The target is a halobacterial output domain-containing protein from Natrialbaceae: MSSTDDSMDSADSQDGTVVTTFDPTGTERASEAIVTAVAAVHDTDRKSLGPLYDAVDPDALNALVAHAHRVADAATHELWFVYEGLDIGVRTDGEIHVRDSSTQAK

The starting binder is a nanobody, numbered sequentially along its chain: DVQLVESGGGVVQPGGSLRLSCVASGYTSSFLWTGWYRQAPGKEREKVAHIIIGGSTEYADSAKGRFTISRDESKNTVYLQMNSLRPEDTAAYYCRARARGTGEKYWGQGTLVTVSS

The predicted pose of the binder on its target:
Amino acid sequence: MSSTDDSMDSADSQDGTVVTTFDPTGTERASEAIVTAVAAVHDTDRKSLGPLYDAVDPDALNALVAHAHRVADAATHELWFVYEGLDIGVRTDGEIHVRDSSTQAK
Amino acid sequence: DVQLVESGGGVVQPGGSLRLSCVASGYTSSFLWTGWYRQAPGKEREKVAHIIIGGSTEYADSAKGRFTISRDESKNTVYLQMNSLRPEDTAAYYCRARARGTGEKYWGQGTLVTVSS
């Protein structure tokens, strides 16, 4: 267990990967959930981040999630992109993975 | 092991300036972010300044216009320039950073800033 003051992980991750979820049937869009998750990882206000649009088309992203959610047996799709120095993985089942680019580190 | 070491604290008169430094040891990569926090006697710890890996910054209202956070990439050091200091800025100042790769967060041991009278 981390003994830091920021032990508010949404998943069991100690390697710099944060896993959080959003409800694809709800009013929260994947794009909004991503910005919220990234702001939390950077411990900053969402307004301090650059626009998600610079990294990915948010309308296209949200449309992909909406489609998969309409088809109950659809394959889970996964999209990865870089945003604010982090690797962002969005799964159409409502999972968001935020990795701090550990695959590039040395 | 990763350790954050703050320096630059001291005693200064109201209206004066100090520059705090935060240097990481035992870590060779960039941090995702570095922040400065302070805790005055009997008060809760509060964030005063923050810088993320891309260079964007954020300040508490109490610090805006007076404090500047910056990073010297050649020295792996994050600074807090504090100008126009006031007695209410008296506190222990702590550096905090989140390591790239592991995502682990670290606190420094703190440096004391006293703004006399």
């Amino acid at each position: 267990m981390s003994s830091t003051d920021d032990s508010m992980d949404s998943a069991d991750s100690q390697d710099g990967t944060v896993v959080t979820t959003f409800d694809p049937t709800g009013t929260e869009r994947a794009s909004e959930a991503i910005v919220t998750a990234v702001a939390a990882v950077h411990d900053t206000d969402r307004k301090s981040l650059g626009p998600l649009y610079d990294a990915v088309d948010p309308d296209a992203l949200n449309a992909l999630v909406a489609h998969a959610h309409r088809v109950a047996d659809a394959a889970t799709h996964e999209l990865w992109f870089v945003y604010e120095g982090l690797d962002i993985g969005v799964r159409t089942d409502g999972e968001i993975h935020v990795r701090d680019s550990s695959t590039q580190a040395k | 092991d990763v350790q954050l070491v703050e320096s630059g604290g001291g005693v200064v008169q109201p209206g004066g300036s100090l520059r705090l430094s935060c240097v990481a040891s035992g870590y060779t990569s960039s941090f995702l972010w570095t922040g400065w926090y302070r805790q005055a006697p009997g008060k809760e710890r509060e964030k005063v300044a923050h810088i993320i890996i891309g260079g964007s910054t954020e300040y508490a209202d109490s610090a805006k216009g007076r404090f500047t956070i910056s990073r010297d990439e050649s020295k792996n050091t994050v600074y807090l320039q504090m100008n126009s200091l006031r007695p209410e800025d008296t506190a222990a100042y702590y550096c905090r950073a989140r390591a790239r790769g592991t995502g682990e967060k670290y606190w420094g041991q703190g440096t004391l800033v006293t703004v006399s009278s």

Every structure and every effect on binding here is computed, not measured.

We begin with L32->F in the binder's CDR1, where the leucine rests against target H42, L86 and D100. The model's verdict is greatly impaired binding. It finds no reliable placement for the variant, perhaps because the aromatic ring needs more room than this site offers.

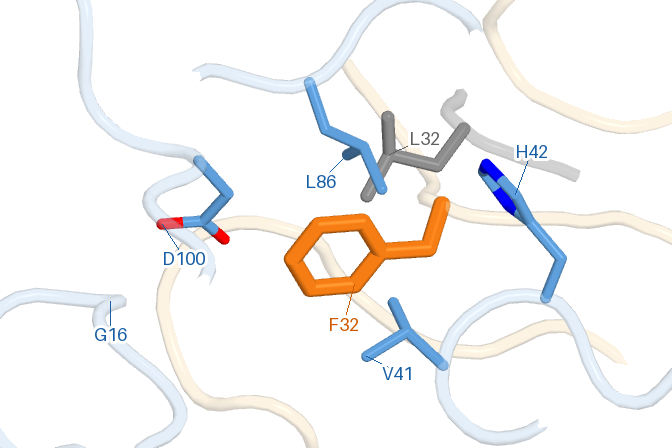
L32->F near target V41, H42, L86 and D100, with the old side chain gray, the new one orange and target residues blue. These views use one predicted model apiece and draw its polar contacts as dashes; the text follows the consensus of the predictions, so the two can differ.

The binder is next altered by R98->H in CDR3, replacing an arginine that hydrogen-bonds to the backbone of target V41. Its predicted grip is loosened drastically. No clear pose emerges, and histidine may lack the necessary reach or charge.

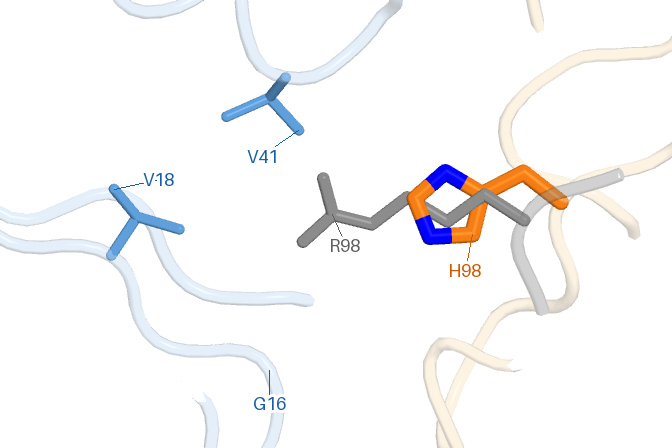
R98->H with target G16, V18 and V41.

In CDR2, I52 leans on target H42. When I52->P is applied, contact with the target should weaken sharply. The docking becomes uncertain, plausibly because proline both removes a branched side chain and constrains the backbone.

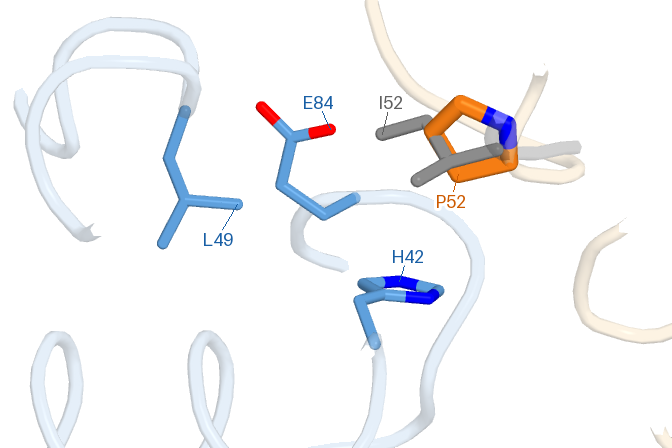
I52->P with target H42, L49 and E84.

Now take R100->N/T102->N in CDR3. R100 lies against target D100 and hydrogen-bonds to the target backbone at G85 and D100, while T102 shares a backbone hydrogen bond with target G16. For this variant, we'd expect stronger binding than the start's, and it becomes our working design.

N100 stays against target D100 and bonds to the backbone of target S101, while N102 only grazes D100. Binder L32 loses contact with target D100, and binder R98 trades its bond to target V41 for a salt bridge with D100. That charge pair may help, but this variant alone cannot separate the edits.

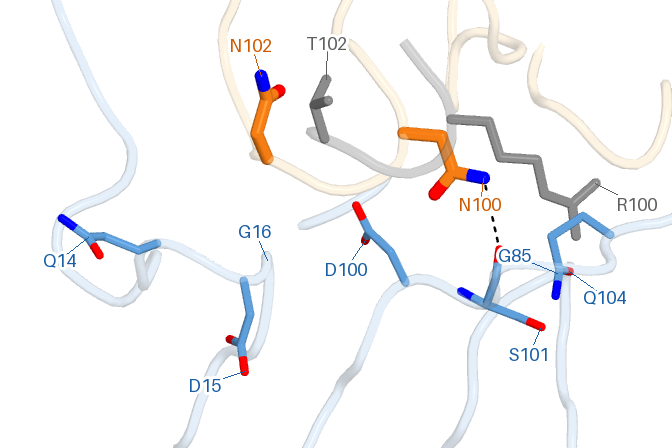
R100->N/T102->N with target G16, G85, D100 and S101.

N100->R restores the arginine, replacing the asparagine that touches target D100 and S101. Carrying it, the binder forms a predicted interaction that roughly matches the working design's, so N100 stays. R100 bonds to the backbone of target G85 and takes over the salt bridge to target D100, while binder R98 returns to target V41. Since either residue serves at position 100, the earlier gain probably owes more to T102->N, though N102's sparse contacts don't explain why.

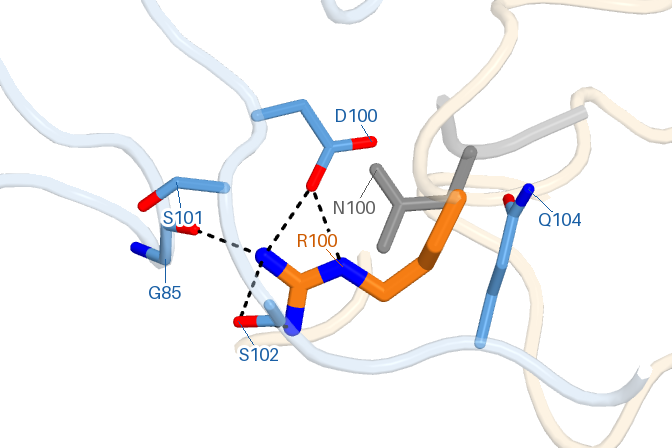
N100->R with target G85, D100 and S101.

Next door, G101->S changes a glycine whose backbone hydrogen-bonds to target G16 and D100. The prediction is severely impaired binding, with no dependable pose. The loop may need a backbone shape that only glycine adopts easily.

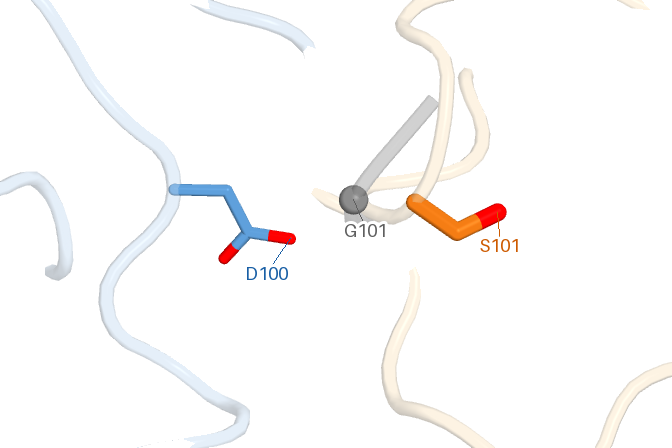
G101->S with target D100.

In CDR2, the binder is altered by I53->L/E58->Y. I53 only brushes target H42, E84 and G85. E58 sits against target T44 and hydrogen-bonds to it and to the backbone of target D45, despite that residue's like charge. The modelled grip is far looser, and the binder has no settled position. Losing the glutamate's bonds is a plausible cause, but either edit could be responsible.

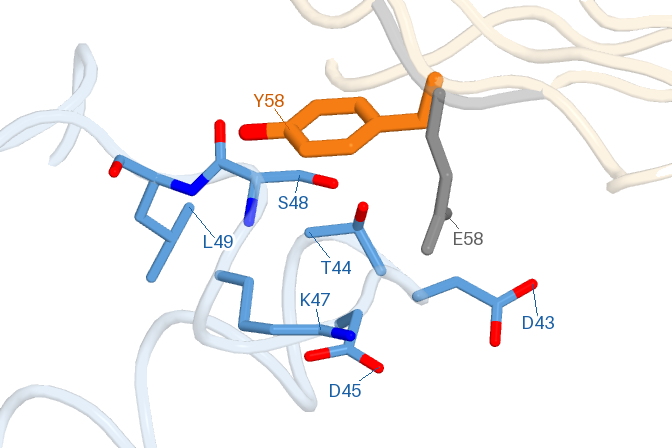
E58->Y, laid onto the earlier design's pose, with target T44, D45 and S48.

I52->Y puts an aromatic ring where isoleucine meets target H42. When it is applied, binding should weaken greatly. The model cannot place this variant with confidence. Taken with the proline result, this suggests the site prefers a compact, branched hydrophobic side chain.

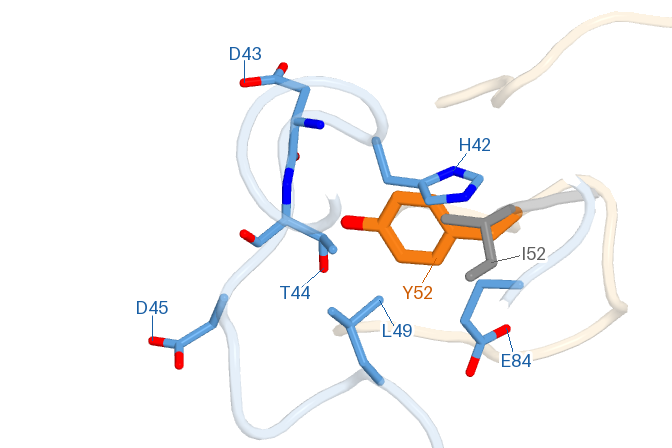
I52->Y, laid onto the earlier design's pose, with target H42, L49 and E84.

I53->G/E58->Y removes the side chain that skims target H42, E84 and G85, and again replaces the glutamate bonded to target T44 and D45. We'd expect binding far weaker than the working design's. No trustworthy pose results. The tyrosine is common to both paired variants and so is the natural suspect, but it is never tested alone.

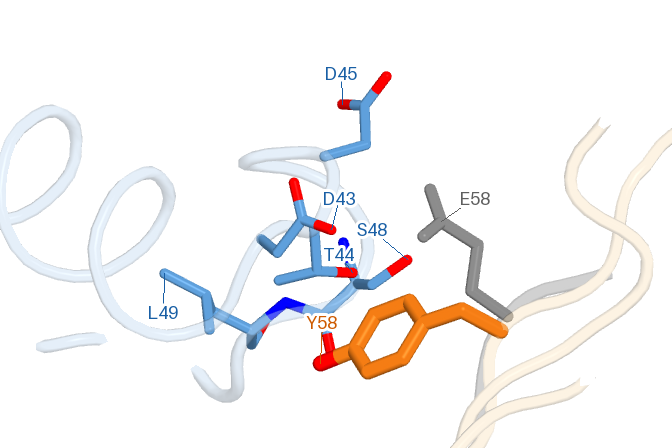
E58->Y from the I53->G/E58->Y variant, laid onto the earlier design's pose, with target T44, D45 and S48.

Back in CDR3, R96 makes only glancing contact with target S7, while R98 holds the salt bridge to target D100. Carrying R96->F/R98->K, the binder forms a much weaker predicted interaction, with no well-defined pose. Lysine keeps the charge, so either arginine's shape matters at 98, or phenylalanine is disruptive at 96, or both.

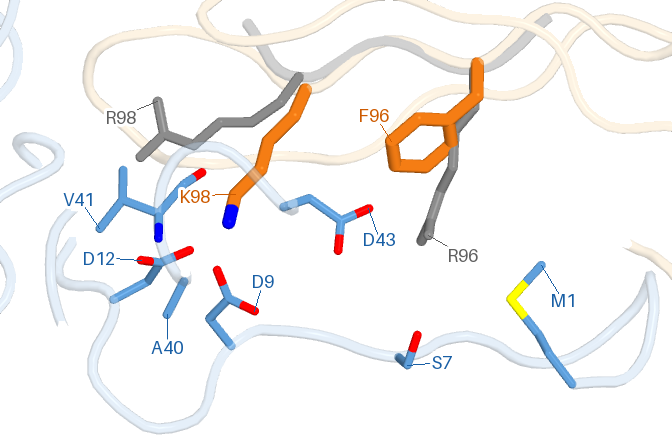
R96->F/R98->K, laid onto the earlier design's pose, with target S7, V41 and D43.

W33->H changes the CDR1 tryptophan that covers target H42 and D43 and hydrogen-bonds to the backbone of target V41. The model returns heavily impaired binding and no convincing complex. Histidine can also donate a hydrogen bond, but its smaller ring probably cannot span the same surface.

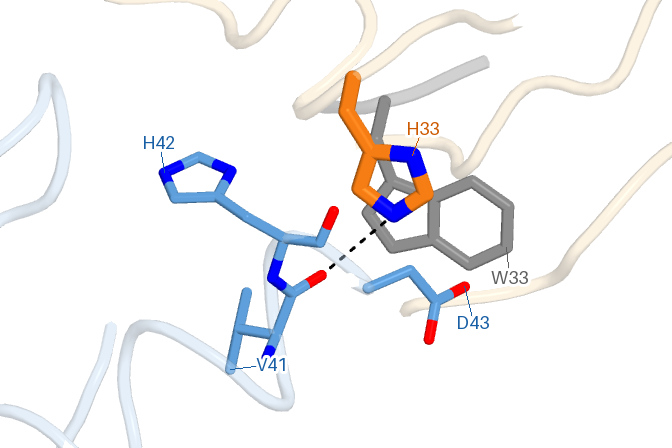
W33->H with target V41, H42 and D43.

The binder is then altered by N100->L, at the asparagine that touches target D100 and bonds to the backbone of target S101. Its computed grip slackens dramatically, leaving the pose unresolved. Asparagine and arginine both offer hydrogen bonds here, and leucine's side chain offers none, which likely suits this polar patch poorly.

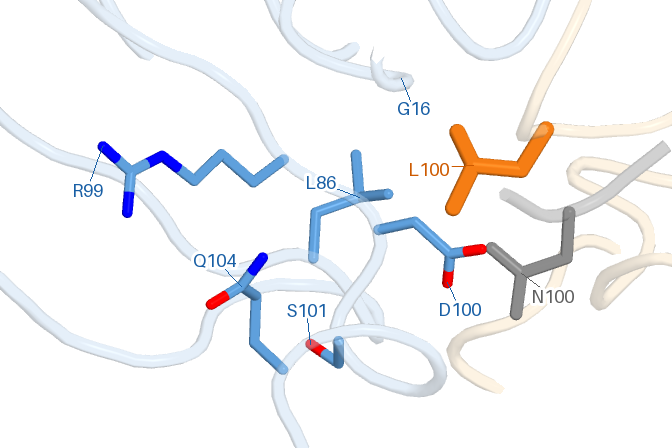
N100->L with target L86, D100 and S101.

In CDR2, H50 presses on target D43 and hydrogen-bonds to the target backbone at H42 and D43. With H50->N, contact should weaken markedly. No reliable arrangement is found. Asparagine is polar too, but may be too short to reproduce the ring's bonds and packing.

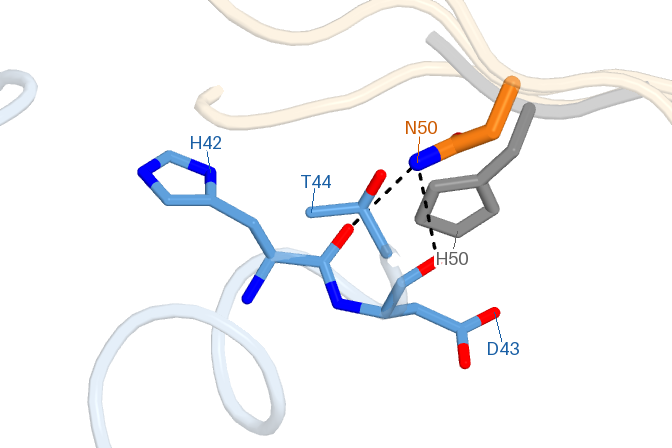
H50->N with target H42, D43 and T44.

L32->T revisits the CDR1 leucine, which now nestles against target V41, H42 and L86. For this variant, we'd expect stronger binding than the working design's, and the edit is carried forward.

T32 makes only light contact with target H42 and D100, while binder E58 gains a hydrogen bond to target S48. Recall that phenylalanine fared badly here. A smaller residue may let the rest of the interface settle better, even at the cost of its own contacts.

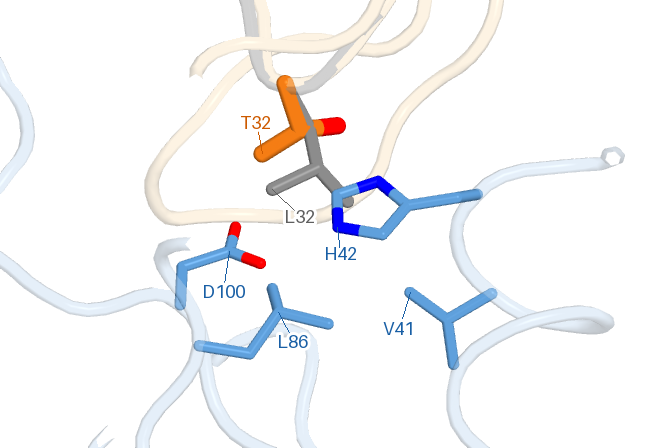
L32->T with target V41, H42, L86 and D100.

In this working design, R98 bonds to the backbone of target G16 and keeps its salt bridge with target D100. Carrying R98->G, the binder is predicted to interact far more weakly, and its placement is uncertain. As with histidine, the likely problem is the loss of a long, positively charged hydrogen-bond donor.

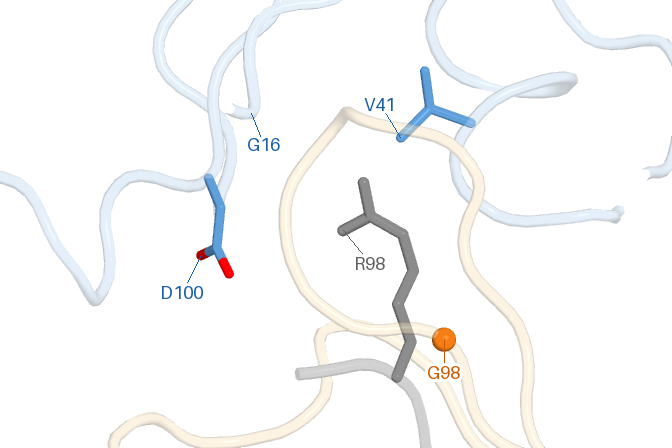
R98->G with target G16, V41 and D100.

G101->Y replaces the glycine whose backbone bonds to target D100. The model's output is impaired binding. Y101 merely skirts target D15, G16 and D100. Binder T32 gains a hydrogen bond to target D100, but the binder's framework Y37 loses its bond to target D43. Accommodating the ring seems to disturb contacts well beyond the loop.

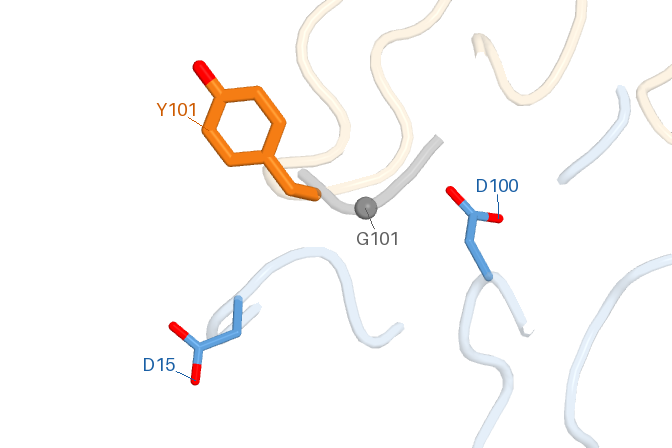
G101->Y with target D15 and D100.

With G101->L, the binder is altered at that same glycine bonded to target D100. Its expected grip is much looser, with no credible pose. Serine and leucine both fare worse than the larger tyrosine, so size alone is not the explanation, and glycine's backbone freedom probably matters.

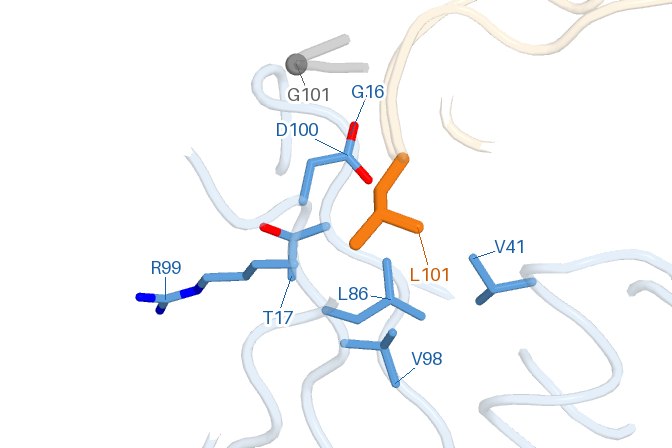
G101->L, laid onto the earlier design's pose, with target G16, L86 and D100.

W33->Y offers a different ring in place of the tryptophan contacting target V41, H42 and D43. When it is applied, the interaction should weaken steeply. The binder cannot be confidently docked. Like histidine, tyrosine presumably cannot match tryptophan's broad face and the position of its hydrogen-bond donor.

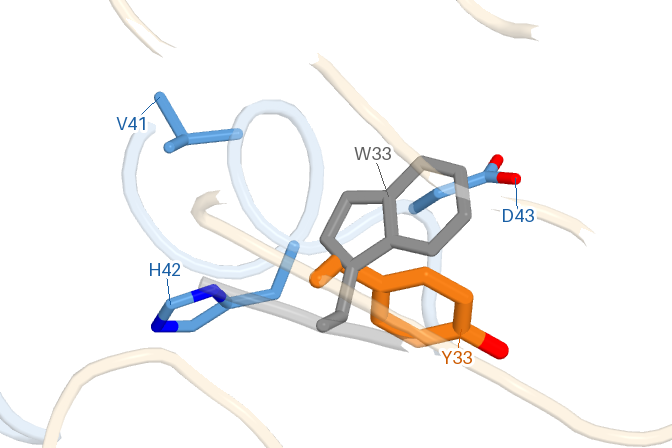
W33->Y with target V41, H42 and D43.

S56->R changes a CDR2 serine that scarcely reaches target S48 and E84. Here we'd expect binding stronger than the working design's, and the edit is kept. R56 lies along target L49 and E84 and forms a salt bridge with E84. Arginine's length probably closes a gap that serine left open, bringing a positive charge to an acidic partner.

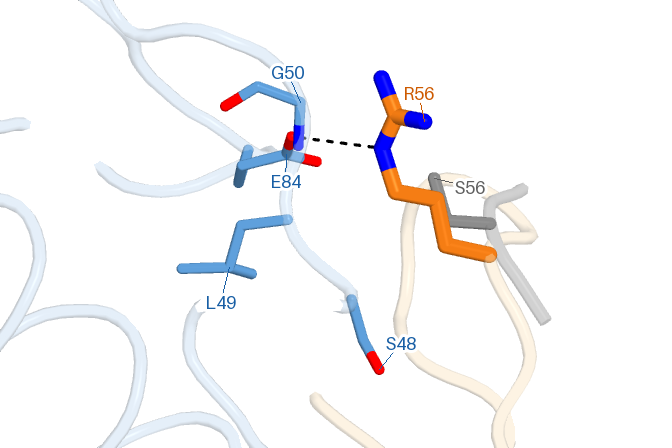
S56->R with target S48, L49 and E84.

The best design overall carries L32->T/S56->R/R100->N/T102->N: DVQLVESGGGVVQPGGSLRLSCVASGYTSSFTWTGWYRQAPGKEREKVAHIIIGGRTEYADSAKGRFTISRDESKNTVYLQMNSLRPEDTAAYYCRARANGNGEKYWGQGTLVTVSS

It is predicted to bind far better than the start, although the modelled interface is only moderately confident.

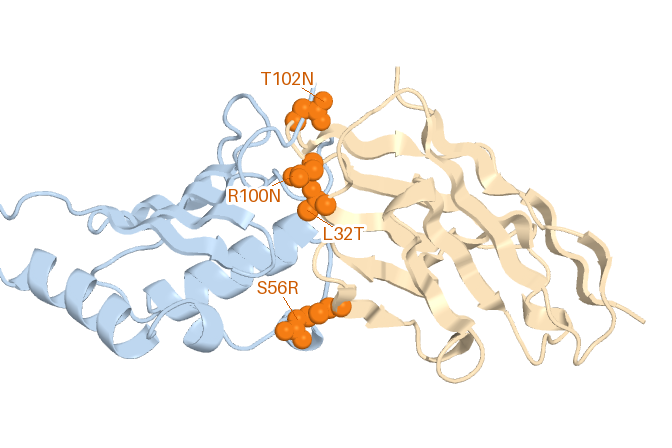
The final complex, with the target pale blue, the binder pale orange and the side chains that differ from the start as orange spheres.

So what does this target want? The predictions favor a binder anchored on the target's stretch from V41 to D45. That means a broad tryptophan at 33, a hydrogen-bonding histidine at 50 and a compact isoleucine at 52. The binder's framework Y37 and K47, neither of them edited, supply a hydrogen bond and a salt bridge to target D43. Binder E58 bonds to target T44, D45 and S48 and looks worth keeping, though that evidence comes from paired edits.

Around this core, the predictions favor arginines that reach acidic residues, with binder R56 meeting target E84 and binder R98 meeting target D100. They also favor a small threonine at 32, a polar hydrogen-bond donor at 100, glycine at 101 and probably asparagine at 102. They argue against aromatic bulk at 32 or 52, proline at 52, smaller rings at 33, shorter side chains at 50 or 98, leucine at 100, and adding a side chain at 101.